The target was a thioesterase domain-containing protein from Anaerovibrio.

Target sequence: MTDSIVNRLTKHLRLFYKENPYVELLHIWVDNVEEGSVTLEMKIDRKHTNFYEMSHGGALMGLADTAMGAACLSHNKKVVTLSFNMSFIKGVPLGEKLIATGHVVHNGSRTMMCECELKNEAGKLFCKASGSFFVIGKLLAESK

Starting nanobody binder, numbered sequentially along the chain: EVQLVESGGGLVQAGGSLRLSCVASGITVSSEGLAWYRQPPGNERDWVATILDDVLRYADSVKGRFTVSRDNAKNTLYLQMNSLEPEDTATYYCWDALTDIWGQGTLVTVSS

Here is the predicted structure of the unmutated complex.
Amino acid sequence: MTDSIVNRLTKHLRLFYKENPYVELLHIWVDNVEEGSVTLEMKIDRKHTNFYEMSHGGALMGLADTAMGAACLSHNKKVVTLSFNMSFIKGVPLGEKLIATGHVVHNGSRTMMCECELKNEAGKLFCKASGSFFVIGKLLAESK
Amino acid sequence: EVQLVESGGGLVQAGGSLRLSCVASGITVSSEGLAWYRQPPGNERDWVATILDDVLRYADSVKGRFTVSRDNAKNTLYLQMNSLEPEDTATYYCWDALTDIWGQGTLVTVSS
């Protein structure tokens, strides 16, 4: 009868993002959730592109920030971003399916440090990001 | 294998009531995060209601008219729809948060 902590976090994380207008706007969906590591997917379509039919850097930053935030949620921590840095290594063309793997490198009580890589299904690296996050609460509600 | 099967849709007059069922297999309804969505003809799916950890949430457009419940013995999620309006016409789907699985949908048509 006891649900695993990872399963509980997965259900709450998927619901949390289903209700998130920005995640819906970008068409980001949750692929995999493990403790400290979350994989998101986003297919580049017209709404993500700039004048050159390449993804706008802002959409890529949104995906990476979301993936690192999701990795924090997989430790039952709601966060806000304190700092974000991204290297845009290769341009991402229209039609590309991006896989963003966010993972926690420091799981502190008040602050968290995360990294994220954006790759395609073949493992081609497009972007690498890192960030720090401030803990503002828990994803799972306290029992009464 | 996880499956969700919706039923109970049909034609109903405005002001009427209908109860939808979502029978689950491969998951336990009592411990799951489950939701109802609807897709009006020619439109995108809209969120209707959610149950997770015994907390119920409803979209503003259905609040006070629709009620979600579970029957654990039958492993079934229900959507009781009252005071139906023509704008409630849609295909209704249930969704499981853990597995990201959708049912096939059941059509509800509300006539004026």

All structures and binding outcomes here were computed predictions, and none was measured.

## Round 1: A97D+D100S

Both edits fell in the binder's CDR3. A97 rested against target K11 and made a backbone hydrogen bond to target R14, while D100 formed a salt bridge with target K18.

Introduced into this binder, A97D+D100S was a predicted setback for binding, and the starting design remained the parent sequence. The variant had no reliable placement on the target. Serine could not keep the salt bridge, and aspartate may have been too polar for the alanine's close fit.

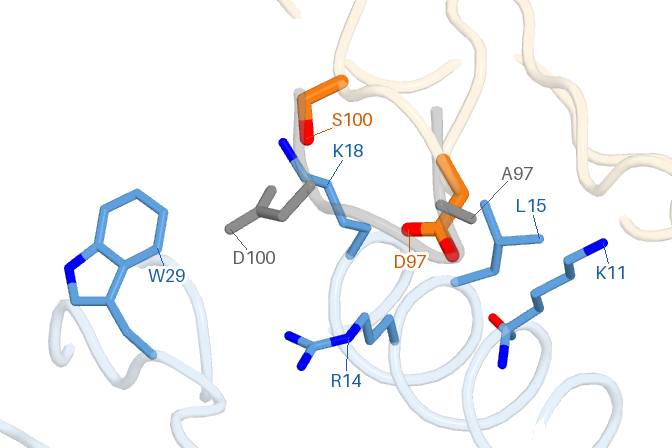
A97D+D100S near target K11, R14, L15, K18 and W29, with old side chains in gray, new ones in orange and target residues in blue. Here and below, any dashes link polar atoms that lie close in one sampled model; only those that persist from model to model count as bonds in the text.

## Round 2: E32L+R57D+W95E

The binder's E32 (CDR1) only grazed target K11. R57 (CDR2) formed a salt bridge with target E19, and W95 (CDR3) lay across target R14, L15 and K18.

Per the run, these edits appeared to compromise predicted binding and were dropped. The modelled arrangement was uncertain. R57D probably set like charges against each other, while W95E removed a broad ring suited to covering leucine and the hydrocarbon stems of arginine and lysine.

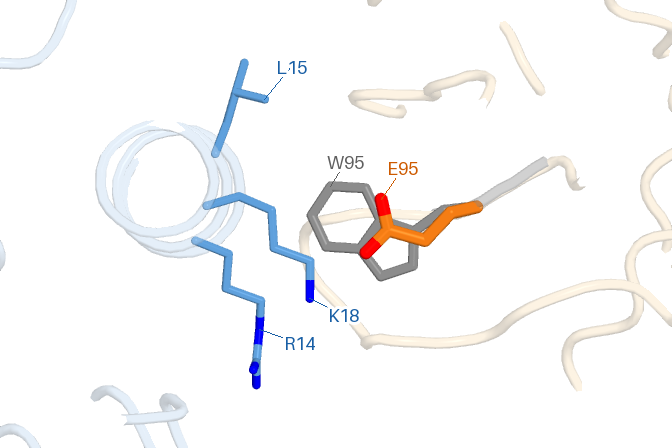
W95E with target R14, L15 and K18, the variant laid onto the parent's pose.

## Round 3: S31T+L52I+D53E

The binder's S31 (CDR1) hydrogen-bonded to target K11 through the backbone. In CDR2, L52 sat against target K11, H12 and L15, and D53 made a salt bridge to target R8 and a hydrogen bond to target H12.

The predicted binding verdict was an improvement, and this variant became the parent sequence. T31, I52 and E53 kept the same partners. Isoleucine's different branching or glutamate's longer reach may have refined the fit, but no edit could be credited alone.

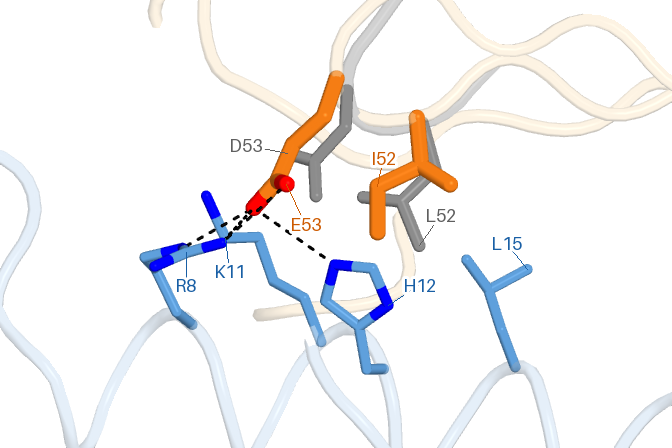
L52I+D53E with target R8, K11, H12 and L15.

## Round 4: I52F+R57E+L98I

In the parent sequence, I52 contacted target K11, H12 and L15, and R57 paired with target E19. L98 in CDR3 leaned on target N7, T10 and K11.

Together, the edits were a large setback for predicted binding and were not kept. No dependable complex emerged. An acid facing target E19 was again a likely liability, and phenylalanine may have been too bulky against the target helix.

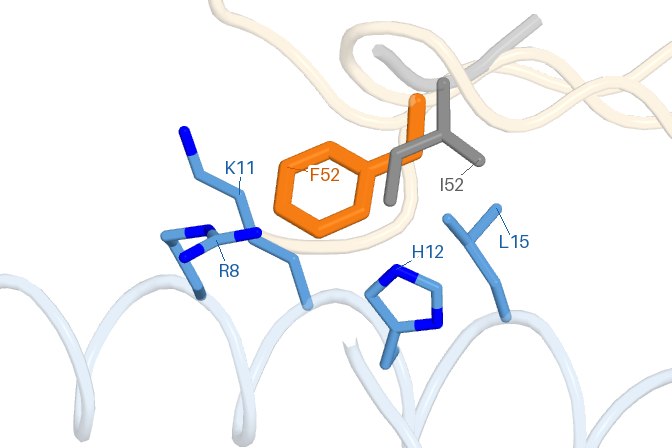
I52F with target R8, K11, H12 and L15.

## Round 5: T50V+E53T+D100A

The binder's T50 (CDR2) touched target L15 and hydrogen-bonded to target E19. E53 engaged target R8 and H12, and D100 by then lay against target W29.

This combination appeared to compromise binding severely in the prediction, so the parent sequence stood. Where the variant would sit was unclear. Valine has threonine's shape without its hydroxyl, and threonine lacks glutamate's charge, so the polar links to target E19 and R8 were probably both lost.

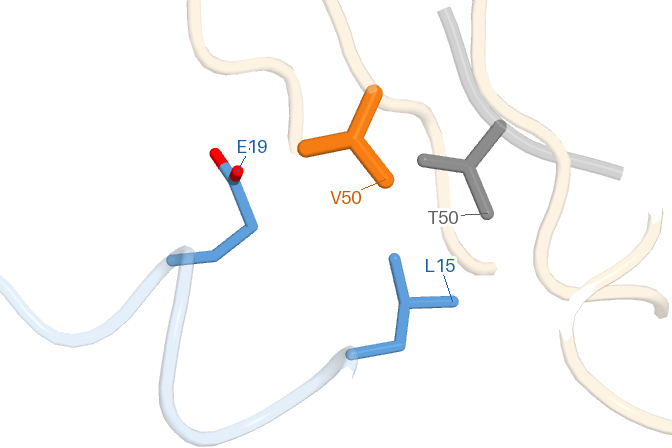
T50V with target L15 and E19.

## Round 6: T31I+G33M+T50S

The binder's T31 made the backbone hydrogen bond to target K11, and nearby G33 brushed target K11 and L15. T50 contacted target L15 and E19.

Predicted binding worsened sharply, and the edits were discarded. The variant found no convincing position on the target. Methionine may have crowded the space that glycine left open, while serine kept the hydroxyl at 50 but lost a methyl group that could have met target L15.

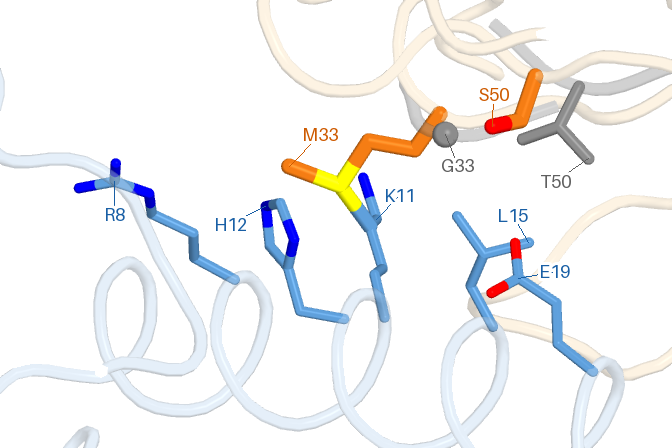
T50S+G33M with target R8, K11, H12, L15 and E19.

## Round 7: T31V+D54E

The binder's T31 was linked to target K11 by its backbone hydrogen bond. D54 in CDR2 had no consistent contact with the target.

Introduced into the parent sequence, T31V+D54E was a large improvement for predicted binding, and both edits were carried forward. V31 kept the hydrogen bond, and E54 still had no regular partner. Elsewhere, the binder's R57 gained close contact with target E19, while A97 lost its contact with target K11. These small shifts did not explain the size of the gain.

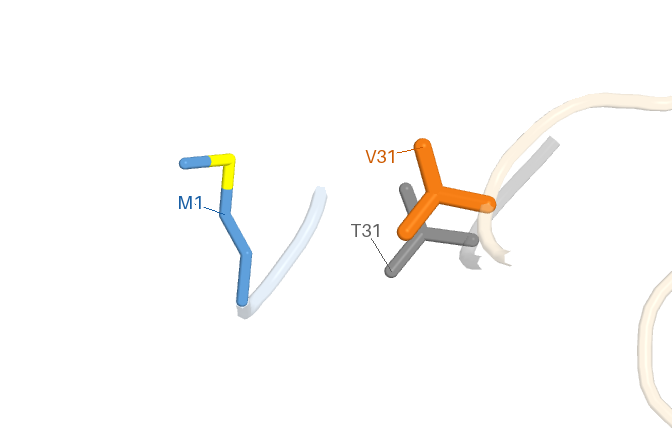
T31V with target M1.

## Round 8: L34M+E53K

The binder's L34 (CDR1) made only glancing contact with target L15. E53 formed the salt bridge to target R8 and both hydrogen-bonded to and rested against target H12.

Per the run, the pair appeared to weaken predicted binding greatly and was set aside. The interface could not be modelled reliably. Lysine probably turned attraction to target R8 into repulsion, although L34M could also have disturbed the nanobody's core.

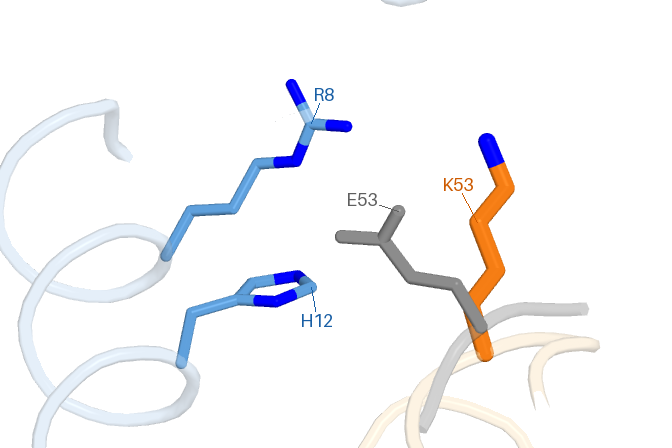
E53K with target R8 and H12, the variant laid onto the parent's pose.

## Round 9: I52L+W95K+A97Y

The binder's I52 lay against target K11, H12 and L15, and W95 covered target R14, L15, K18 and W29. A97 touched target L15 and kept its backbone bond to target R14.

The verdict on predicted binding was much worse, leaving the parent sequence unchanged. No trustworthy binding mode was found. Leucine at 52 had been accommodated in the starting design, so the CDR3 edits were likelier causes. Lysine replaced a ring with a positive charge beside target R14 and K18, and tyrosine needed far more room than alanine.

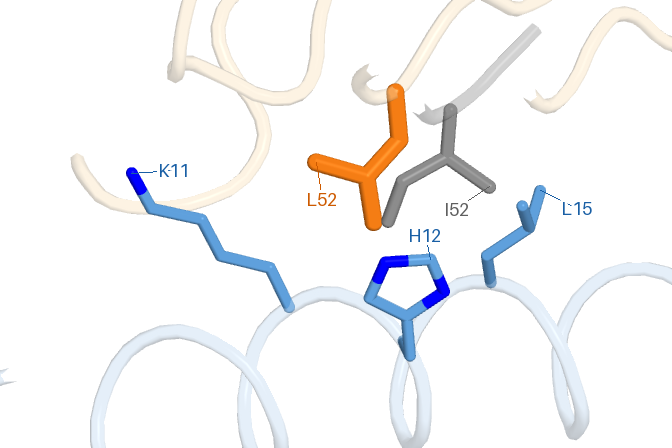
I52L with target K11, H12 and L15.

## Round 10: V31D+T50F+A97F

The binder's V31 and A97 made backbone hydrogen bonds to target K11 and R14, respectively. A97 and T50 both touched target L15, and T50 also hydrogen-bonded to target E19.

In this binder, the edits were a major predicted setback and were not retained. The variant's placement was uncertain. Two phenylalanines probably overfilled the space around target L15, and F50 had no hydroxyl to offer target E19.

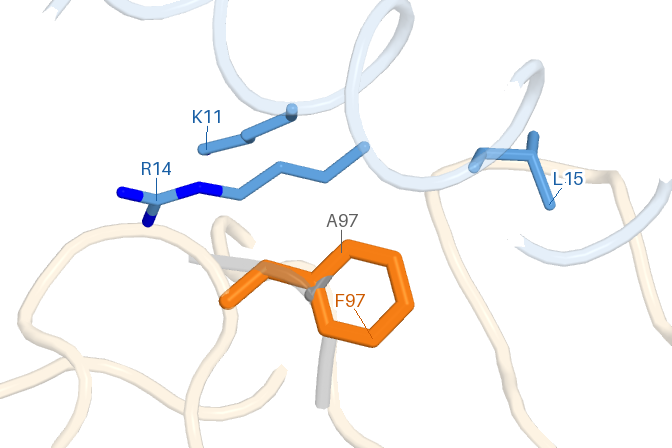
A97F with target K11, R14 and L15.

## Round 11: T28D+V31T+V55I

Neither T28 in the binder's CDR1 nor V55 in its CDR2 touched the target consistently. V31 held the backbone hydrogen bond to target K11.

These edits appeared to boost predicted binding, and the variant became the parent sequence. The restored T31 kept the hydrogen bond, D28 had no lasting contact, and I55 just reached target H12. An added negative charge may have suited this basic target surface, but the contacts offered little explanation.

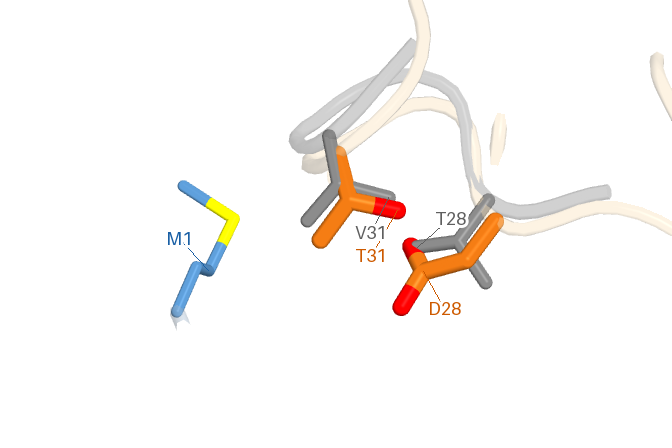
V31T+T28D with target M1.

## Round 12: E32Q+R57N

The binder's E32 lightly touched target K11, and R57 made the salt bridge to target E19.

Predicted binding came out far worse, and the parent sequence was retained. The model gave no dependable arrangement. Asparagine was probably too short, as well as uncharged, to replace arginine. E32Q also removed a negative charge near a target lysine, which may have contributed.

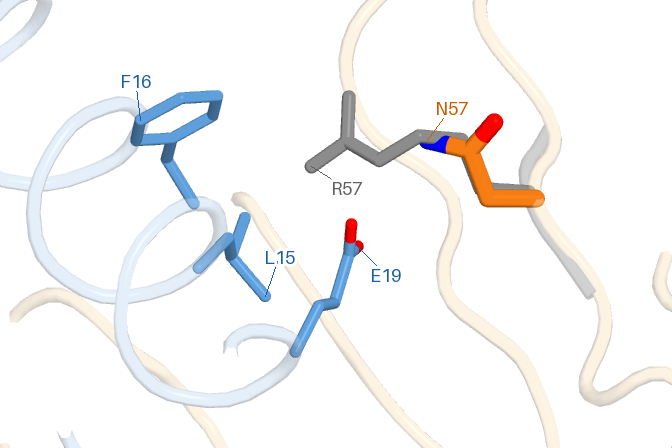
R57N with target L15, F16 and E19.

## Round 13: G33D+R57T

The binder's G33 skimmed target K11 and L15, while R57 paired with target E19.

Introduced together, G33D+R57T was a severe setback for predicted binding and was dropped. The variant had no well-defined position on the target. Threonine could not form the salt bridge, and aspartate may have forced a charge into a tight space beside target L15.

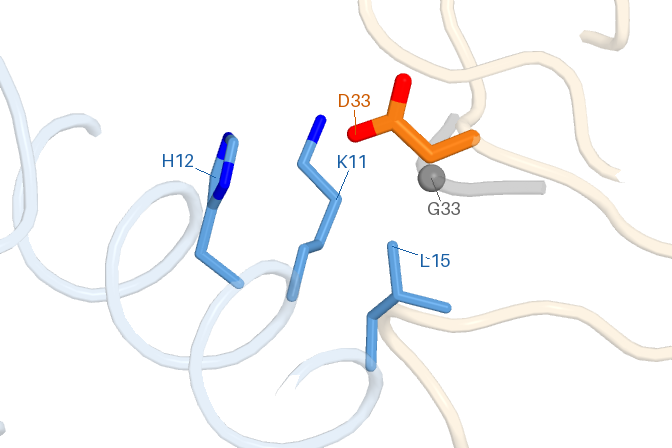
G33D with target K11, H12 and L15.

## Round 14: E53D+D100I

The binder's E53 engaged target R8 and H12, and D100 rested against target W29.

Per the run, the pair appeared to compromise predicted binding heavily and was not adopted. D53 kept the salt bridge and hydrogen bond but no longer nestled against target H12. I100 touched target R14 instead of W29, and the binder's W95 also lost target W29. Polar bonds alone were apparently not enough, and looser packing at either site could have been responsible.

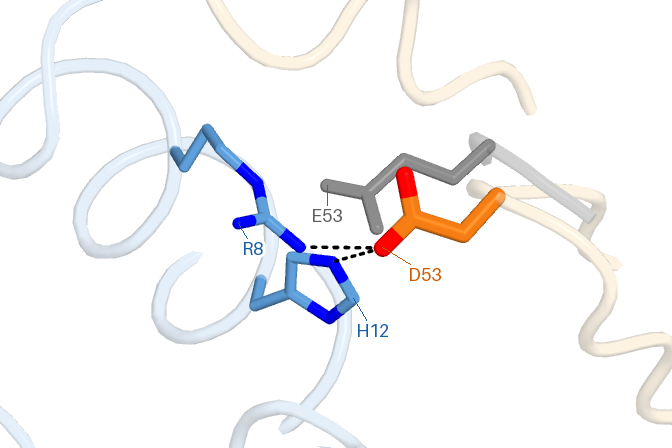
E53D with target R8 and H12.

## Round 15: T31L+G33W+R57K

The binder's T31 made its backbone bond to target K11, G33 faintly contacted target K11 and L15, and R57 formed the salt bridge with target E19.

The predicted verdict was a steep decline in binding, so the parent sequence stayed. No credible complex was obtained. Tryptophan probably could not fit in glycine's place. Lysine preserved the charge at 57, but its adequacy could not be judged alongside the other edits.

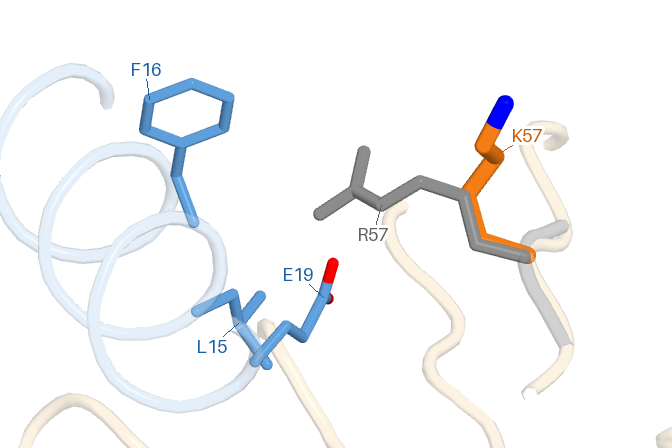
R57K with target L15, F16 and E19, the variant laid onto the parent's pose.

## The resulting design and what the target favored

The best design came from round 11 and carried T28D+S31T+L52I+D53E+D54E+V55I relative to the start. Its predicted binding was far better than the starting design's, and its interface was modelled with confidence.

Final sequence: EVQLVESGGGLVQAGGSLRLSCVASGIDVSTEGLAWYRQPPGNERDWVATIIEEILRYADSVKGRFTVSRDNAKNTLYLQMNSLEPEDTATYYCWDALTDIWGQGTLVTVSS

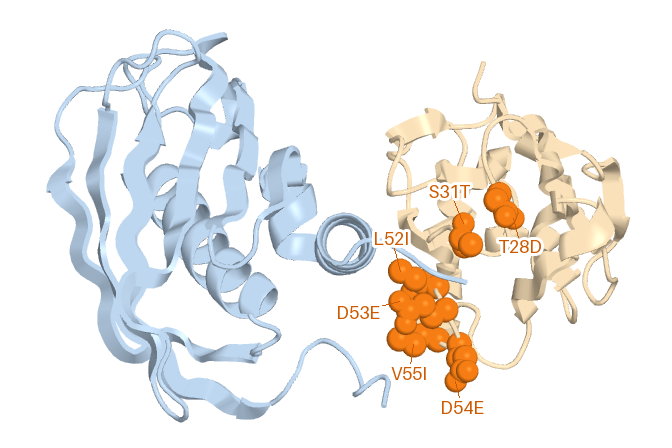
The whole final complex, with the target in pale blue, the binder in pale orange and side chains that differ from the start as orange spheres.

The predictions favored a binder that covered the target's helical stretch from N7 to E19, with complementary charges at either end. The binder's E53 paired with target R8 and also engaged H12, while R57 and the small, hydroxyl-bearing T50 met target E19.

Between them, the favored side chains were nonpolar. The binder's I52 fitted against target K11, H12 and L15, L98 against N7, T10 and K11, and the large W95 ring against R14, L15, K18 and W29. Binder positions 33 and 97 did best as glycine and alanine. Position 31 bonded through the backbone and accommodated serine, threonine or valine. At the edges, the binder's D100 touched target W29, framework residues Y37 and W102 met target K18, and W47 met target E19.

The predictions disfavored variants with bulk at binder positions 33, 50 or 97, a charge in place of W95, no acid at 53, or a replacement for R57 or D100. Since edits always came in groups, these preferences were inferences. Predicted gains came with conservative swaps and peripheral edits that preserved the central interactions.